The binder covers a highly charged surface on a barstar (barnase inhibitor) domain-containing protein from Intrasporangiaceae. The patch runs from the target's first strand through a loop into an acidic helix, and takes in later helical residues and the C-terminus.

Target sequence: MRVLNDRVDLDGLIADAVEEGRQVQVIPGRATKQATLEAFSQELNFPEWFGMNLDALADCLDTLARESEGEWEIVWDGIAELRRDDPRAAAGIESILRELNDEHPKVHVTLINR

The starting binder is an antibody Fv: VH: QVQLQQSGAELVKPGASVKLSCKASGYTYLSDINYWVKQRPGQGLEWIGEIGLYKGKTNFNEKFKSKATLTVDKSSSTAYMQLSSLTSEDSAVYYCTRETEEIYWGQGTLVTVSA VL: DIQMTQSPASLSVSVGETVTITCRASENVDFNVAWYQQKQGKSPQLLVYAADYLADGVPSRFSGSGSGTQYSLKINSLQSEDFGSYYCQHNSKNTITFGGGTKLEIK

Predicted starting complex, target first:
Amino acid sequence: MRVLNDRVDLDGLIADAVEEGRQVQVIPGRATKQATLEAFSQELNFPEWFGMNLDALADCLDTLARESEGEWEIVWDGIAELRRDDPRAAAGIESILRELNDEHPKVHVTLINR
Amino acid sequence: QVQLQQSGAELVKPGASVKLSCKASGYTYLSDINYWVKQRPGQGLEWIGEIGLYKGKTNFNEKFKSKATLTVDKSSSTAYMQLSSLTSEDSAVYYCTRETEEIYWGQGTLVTVSA
Amino acid sequence: DIQMTQSPASLSVSVGETVTITCRASENVDFNVAWYQQKQGKSPQLLVYAADYLADGVPSRFSGSGSGTQYSLKINSLQSEDFGSYYCQHNSKNTITFGGGTKLEIK
């Protein structure tokens, strides 16, 4: 898993992922845990029964990784506001994404610190 | 991991130009940024400017904007910095870096400007 | 440009002590802060990036913290190999600025 700063060239990042044969999904940054979970649900098409908590996030991401064909690049773009305003939620989500990245060879995670 | 190998020391006369090189080995991303840092003897670190690998976009410290020219050759994985109109104030060690997630540094190139 | 004010400029400490070095940014840098160690005659070596991420191979006695405009590097249980110069850096927006440095000397 990579943690990049706000100077990163997102177009270059997407081009890197495409050259590796990856589908790219960008998850926008949000100020609260709930808004962040909503952004993940919307961008990754989680089921309507998604429980809006960290355990549910981990379960849905694991299911996505096991059931997906091909390789993915998941980009959480804009983590700084949550890191400042809800550091426990930010750390919890980061831990889930690191585990996803490390346990699923076809899923690659990038965080952008902006 | 990225390793950066810089060109050798330069001894140059005032008013001349010099072109320093920085060859990267290992994996390289299009999202990477190459930047250069000046360090005079016994002094701190001073950012000169940067060049992005994807589209070659540059940003400079205003102090160095007319002094330094940055280029990159993606086929050889080599970044270049040309310093123009050299004076004794330009005598320093010049470091190249490659910024990915972490920041990797070359070994430095000593430039000595002597009449 | 964003200024980085680093303190203290120098520090004399004994092995085993805990050291804290601080940097204040002139405006919010949103965790985009790196910390370096530089031994005399060597290139800087990255310790911490993104405010609190430990670089590969760096001992766990090093840690970074902070948010907004206030950032710190902490060295727990100082070892004899830890003396040298330390620099903070912001790498936010379109510019990069280094702190003035902290010379860490062993008492």
């Amino acid at each position: 898993m990579r943690v990049l700063n706000d100077r990163v060239d997102l177009d270059g990042l997407i081009a890197d992922a495409v050259e590796e044969g990856r589908q790219v999904q960008v998850i926008p940054g949000r100020a609260t845990k709930q808004a962040t979970l909503e952004a993940f649900s919307q961008e990754l098409n989680f089921p309507e029964w998604f429980g809006m908590n960290l355990d549910a996030l981990a379960d849905c991401l694991d299911t996505l990784a096991r059931e997906s064909e091909g390789e993915w690049e998941i980009v959480w773009d804009g983590i700084a506001e949550l890191r400042r305003d809800d550091p426990r939620a930010a750390a919890g989500i980061e831990s889930i994404l690191r585990e996803l990245n490390d346990e699923h060879p076809k899923v690659h995670v990038t965080l952008i610190n902006r | 991991q990225v390793q950066l190998q810089q060109s050798g020391a330069e001894l140059v006369k005032p008013g001349a130009s010099v072109k320093l090189s920085c060859k990267a080995s290992g994996y390289t991303y299009l999202s990477d940024i190459n930047y250069w840092v000046k360090q005079r003897p016994g002094q701190g670190l001073e950012w000169i400017g940067e060049i992005g690998l994807y589209k070659g976009k540059t940003n400079f410290n205003e102090k160095f904007k007319s002094k330094a020219t940055l280029t990159v050759d993606k086929s050889s994985s080599t970044a270049y910095m040309q310093l123009s109109s050299l004076t004794s104030e330009d005598s320093a060690v010049y470091y190249c870096t490659r910024e990915t997630e972490e920041i990797y540094w070359g070994q430095g190139t000593l430039v000595t400007v002597s009449a | 440009d964003i200024q980085m004010t680093q303190s203290p400029a120098s520090l004399s400490v004994s092995v085993g002590e805990t050291v804290t070095i601080t940097c204040r940014a002139s405006e919010n840098v949103d965790f985009n802060v790196a910390w370096y160690q530089q031994k005399q005659g060597k290139s800087p070596q990255l310790l911490v990036y993104a405010a609190d991420y430990l670089a590969d191979g760096v001992p766990s006695r090093f840690s970074g913290s902070g948010s907004g405009t206030q950032y710190s590097l902490k060295i727990n249980s100082l070892q004899s190999e830890d003396f040298g110069s330390y620099y903070c850096q912001h790498n936010s927006k379109n510019t990069i600025t280094f702190g003035g440095g902290t010379k860490l000397e062993i008492k």

Binder residues are marked HC (heavy chain) or LC (light chain), and unmarked residues belong to the target. Numbering is sequential along each chain. All structures and binding outcomes here come from computation, not measurement. The starting binder serves as the current lead until a design improves on it.

## Design 1: HC I33→Y and LC A50→P

Does this pair of changes enhance predicted affinity over the current lead?

Prediction: No, it is greatly diminished.

In CDR-H1, HC Y33 rests against R7 as isoleucine did, and also reaches D9. In CDR-L2, proline loses the backbone hydrogen bond from LC A50 to R83. Elsewhere, LC Y49 gains contact with N5, while HC E101 loses its hydrogen bond to V3. Rigid proline may distort its loop, but either change could be responsible.

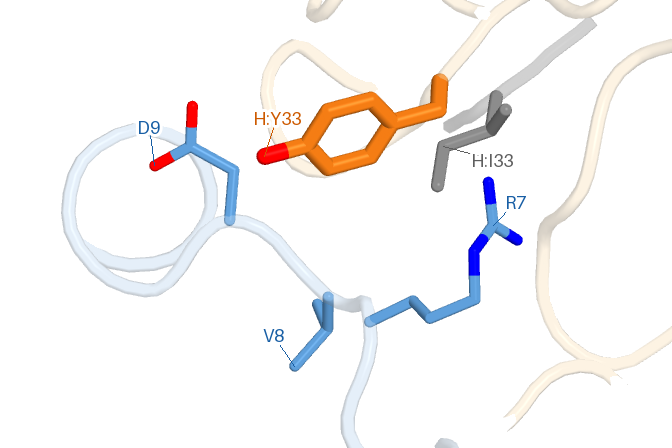
HC I33→Y beside R7, V8 and D9, with the old side chain gray, the new one orange and target residues blue. Each close-up shows one of several predicted models, with close polar atoms joined by dashes; the text goes by what most predictions agree on, which may be fewer bonds.

## Design 2: HC S31→G

Does the HC S31→G variant retain less predicted affinity than the current lead?

Prediction: No, it retains about the same.

This CDR-H1 serine touches L13 and hydrogen-bonds to D16 through both side chain and backbone. Glycine keeps only the backbone bond, and HC E101 loses its bond to V3. The serine side chain seems dispensable.

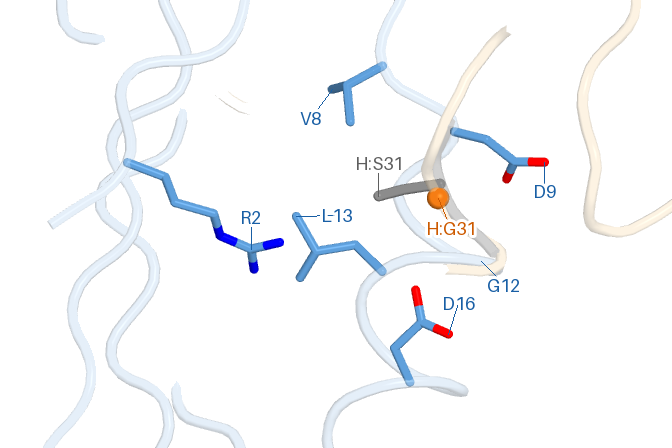
HC S31→G with nearby G12, L13 and D16.

## Design 3: HC S31→G and LC S92→E

Is this double variant predicted to be the better binder?

Prediction: No, it is worse than the current lead.

Glycine sheds the same contacts as before, and HC I33 loses touch with R7. In CDR-L3, the hydrogen bond from LC S92 to D6 gives way to two neighboring negative charges. Since glycine alone is tolerated, repulsion is the likely cause.

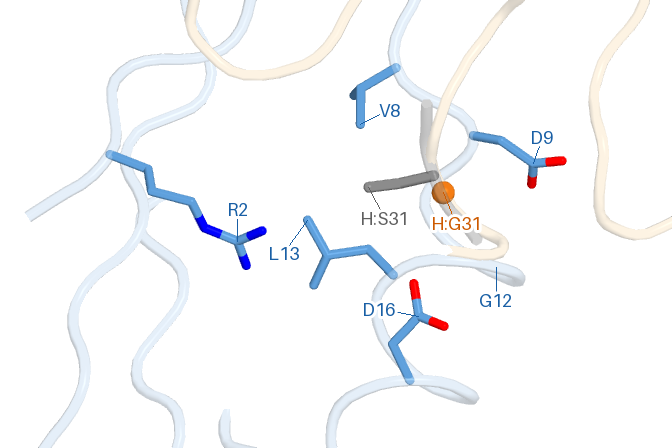
HC S31→G, one of the two changes, near L13 and D16.

## Design 4: LC S92→D

Is LC S92→D neutral as far as predicted binding goes?

Prediction: No, it's detrimental.

Aspartate also replaces the hydrogen bond to D6 with a like charge, this time with no second change involved. That strengthens the case for repulsion. A new salt bridge between HC K55 and D11 does not make up the loss.

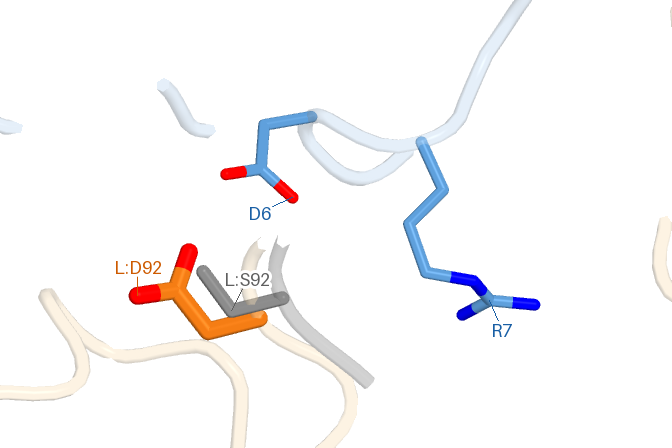
LC S92→D beside D6 and R7.

## Design 5: LC N91→T

Does LC N91→T enhance modelled affinity over the current lead?

Prediction: No, it is comparable.

Asparagine at this CDR-L3 position lies against N5, whereas threonine only grazes N5, D6 and R7. The closer contact apparently contributes little.

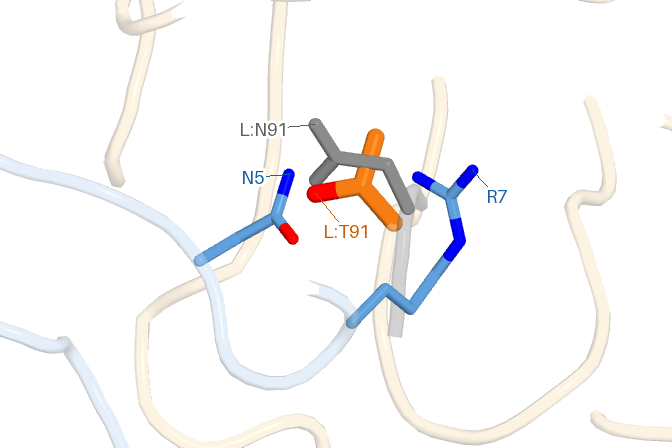
LC N91→T near N5 and R7.

## Design 6: HC S31→V and LC S92→K

Is this variant expected to retain less affinity than the current lead?

Prediction: No, it keeps about as much.

HC V31 preserves the L13 contact and the backbone bond to D16, but has no hydroxyl for the second bond. LC K92 forms a salt bridge with D6, and HC K55 forms one with D11. A positive charge seems acceptable beside D6, though the pair brings no net gain.

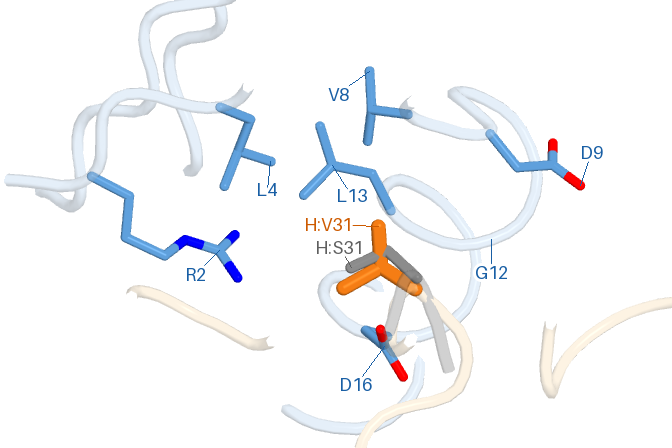
HC S31→V among target residues including V8, L13 and D16.

## Design 7: HC Y29→F and LC A50→F

Is the variant with these two phenylalanines predicted to be the better binder?

Prediction: No, it is comparable to the current lead.

In CDR-H1, HC F29 sits against D16 as tyrosine did. LC F50 trades a backbone hydrogen bond to R83 for packing against V3, R83 and N113. Meanwhile, LC F31 loses contact with A80 and R84, and LC N32 loses its bond to the N113 backbone. The gains and losses may cancel.

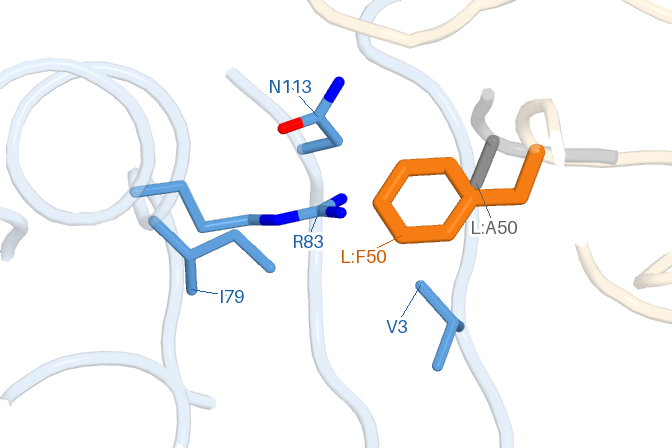
LC A50→F with V3, I79, R83 and N113.

## Design 8: LC S92→N

Is LC S92→N a neutral change for computed binding?

Prediction: No, it's detrimental.

Asparagine hardly reaches D6, and serine's hydrogen bond disappears, although HC K55 again pairs with D11. Because asparagine is uncharged, repulsion cannot explain every setback here. Losing a favorable interaction with D6 probably matters too.

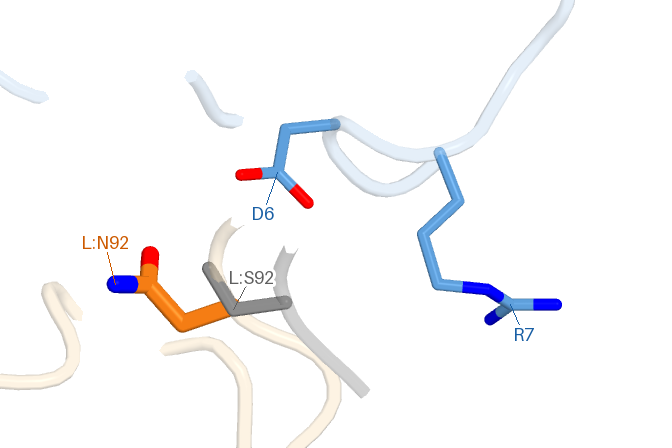
LC S92→N beside D6 and R7.

## Design 9: HC E101→D

Does HC E101→D enhance predicted affinity over the current lead?

Prediction: Yes, it is enhanced.

This CDR-H3 glutamate contacts R2 and V3 and hydrogen-bonds to the V3 backbone. Aspartate, one carbon shorter with the same charge, keeps only the R2 contact. HC L30 also loses contact with G12, and LC Y53 its hydrogen bond to E94. These losses do not explain the gain. The design becomes the current lead, and HC D101 carries forward.

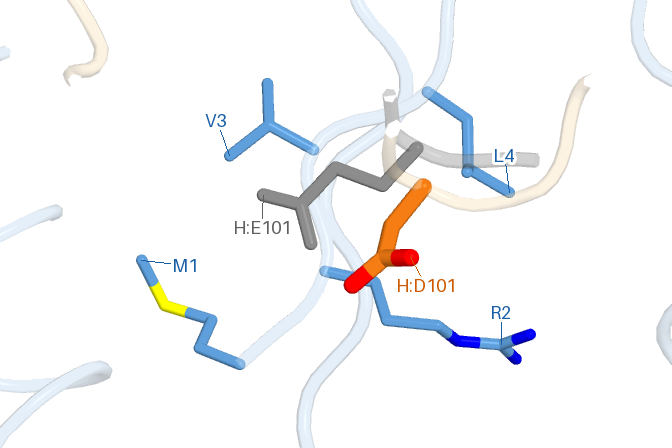
HC E101→D alongside M1, R2, V3 and L4.

## Design 10: HC I103→T and LC T95→S

Does this double variant retain less predicted affinity than the current lead?

Prediction: No, it holds more.

Neither residue at HC 103, in CDR-H3, makes lasting contact with the target, and both residues at LC 95, in CDR-L3, only brush R7. The one new contact is HC K55 settling against D11. The benefit may be indirect, perhaps through loop shape, and cannot be assigned to either change. Both join the current lead.

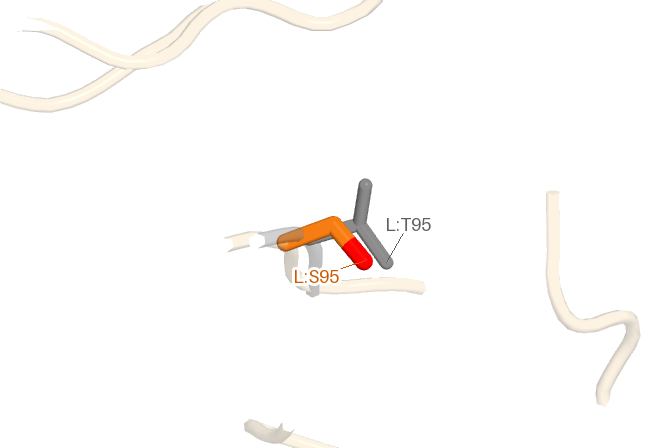
LC T95→S, with no target residue close enough to show.

## Design 11: HC Y29→W

Is the HC Y29→W variant predicted to be the better binder?

Prediction: No, it is on a par with the current lead.

The larger ring keeps tyrosine's contact with D16 and extends to E20. Covering more of this acidic helix with an aromatic surface appears to add little.

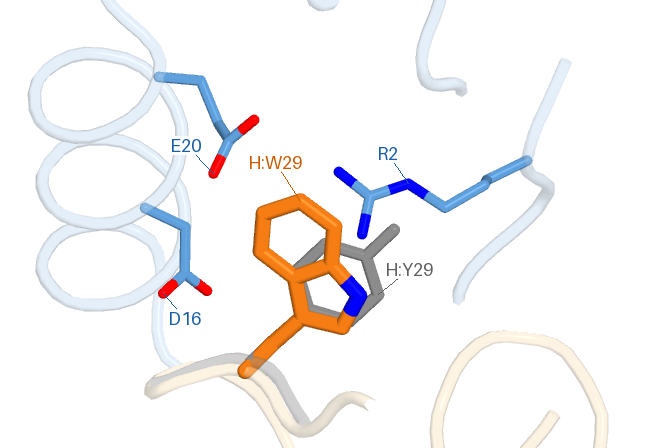
HC Y29→W with R2, D16 and E20.

## Design 12: HC Y27→R

Is HC Y27→R neutral as far as modelled binding goes?

Prediction: Yes, essentially neutral.

In CDR-H1, tyrosine's hydrogen bond to E20 becomes an arginine salt bridge. The cost of pulling water away from the charges may offset their attraction.

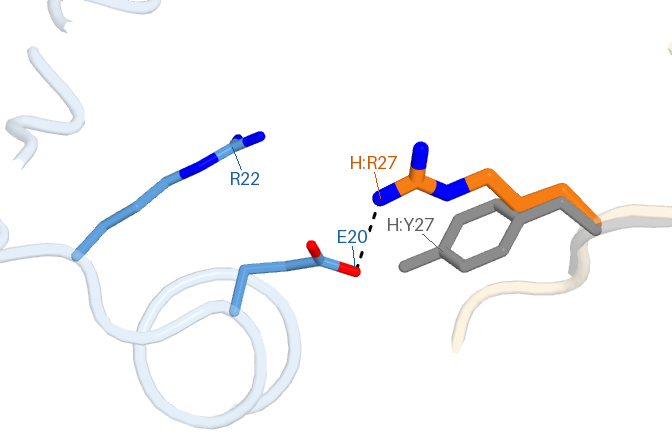
HC Y27→R near E20 and R22.

## Design 13: HC Y54→K

Does HC Y54→K enhance computed affinity over the current lead?

Prediction: No, it is sharply diminished.

This CDR-H2 tyrosine lies across D11, G12 and A15, where glycine's lack of a side chain leaves room for a flat ring. Lysine touches only G12. Its neighbor HC K55 also loses its salt bridge to D9 and its packing against D9 and D11. Even on this acidic stretch, fit seems to count for more than added positive charge.

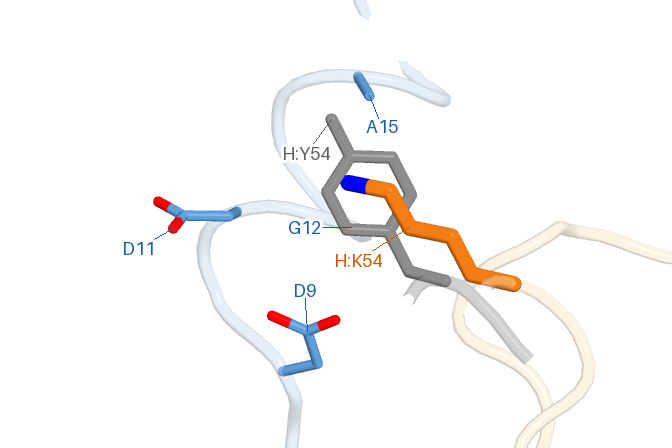
HC Y54→K with D9, D11, G12 and A15.

## Design 14: HC E99→Q

Does the HC E99→Q variant retain less predicted affinity than the current lead?

Prediction: Yes, it retains less.

In CDR-H3, HC E99 hydrogen-bonds to N5 and forms a salt bridge with R7. Glutamine, similar in size but uncharged, hydrogen-bonds to both. HC T100 gains contact with L4, while HC D101 loses R2. The missing charge is the likeliest explanation.

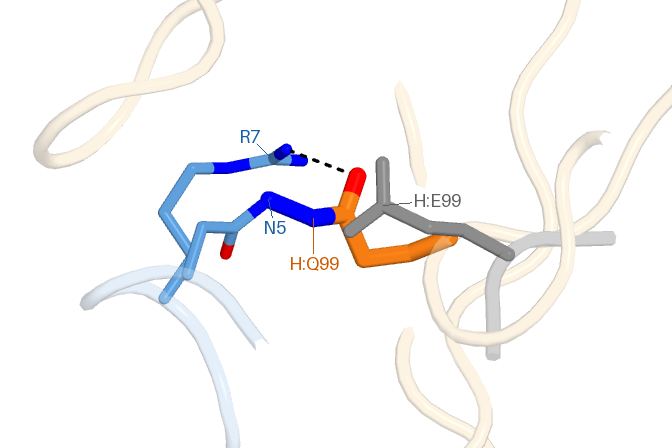
HC E99→Q beside N5 and R7.

## Design 15: HC E99→Y

Is the HC E99→Y variant predicted to be the better binder?

Prediction: No, it is worse than the current lead.

Tyrosine nestles against L4, R7 and V8 and hydrogen-bonds to the backbone and side chain of N5. However, the R7 salt bridge is gone, and HC K55 no longer packs against D11. Extra contact apparently cannot replace the charge pair.

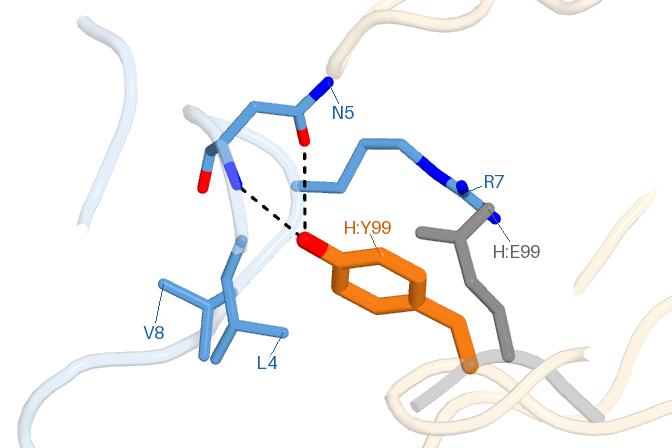
HC E99→Y with L4, N5, R7 and V8.

## What this target wants

The best overall is design 10, which carries HC E101→D, HC I103→T and LC T95→S and is predicted to bind far better than the starting Fv.

Its sequence: VH: QVQLQQSGAELVKPGASVKLSCKASGYTYLSDINYWVKQRPGQGLEWIGEIGLYKGKTNFNEKFKSKATLTVDKSSSTAYMQLSSLTSEDSAVYYCTRETDETYWGQGTLVTVSA VL: DIQMTQSPASLSVSVGETVTITCRASENVDFNVAWYQQKQGKSPQLLVYAADYLADGVPSRFSGSGSGTQYSLKINSLQSEDFGSYYCQHNSKNSITFGGGTKLEIK

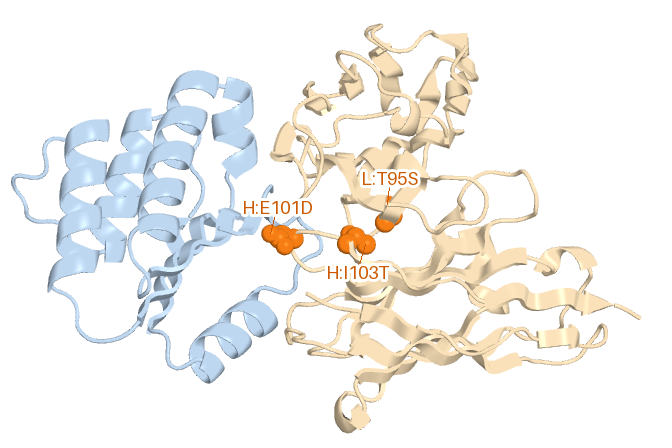
The final complex, with the target pale blue, the binder pale orange and side chains that differ from the start as orange spheres.

The predictions favor a negative charge at HC 99 facing R7, an aromatic ring at HC 54 over G12 and A15, and a partner for D6 at LC 92, either serine or possibly lysine. The confidently modelled interface also has salt bridges that no design tests directly: HC E50 with R7, HC K55 with D9 and D11, LC D30 with R84, and LC D52 with R83.

They also favor aspartate at HC 101, and HC T103 together with LC S95, for reasons the contacts leave unclear. HC 27, HC 29, HC 31 and LC 91 tolerate the changes tried without a predicted gain.

The changes to avoid, on these predictions, are an acid or asparagine at LC 92, lysine at HC 54, loss of the charge at HC 99, and HC Y33 combined with LC P50.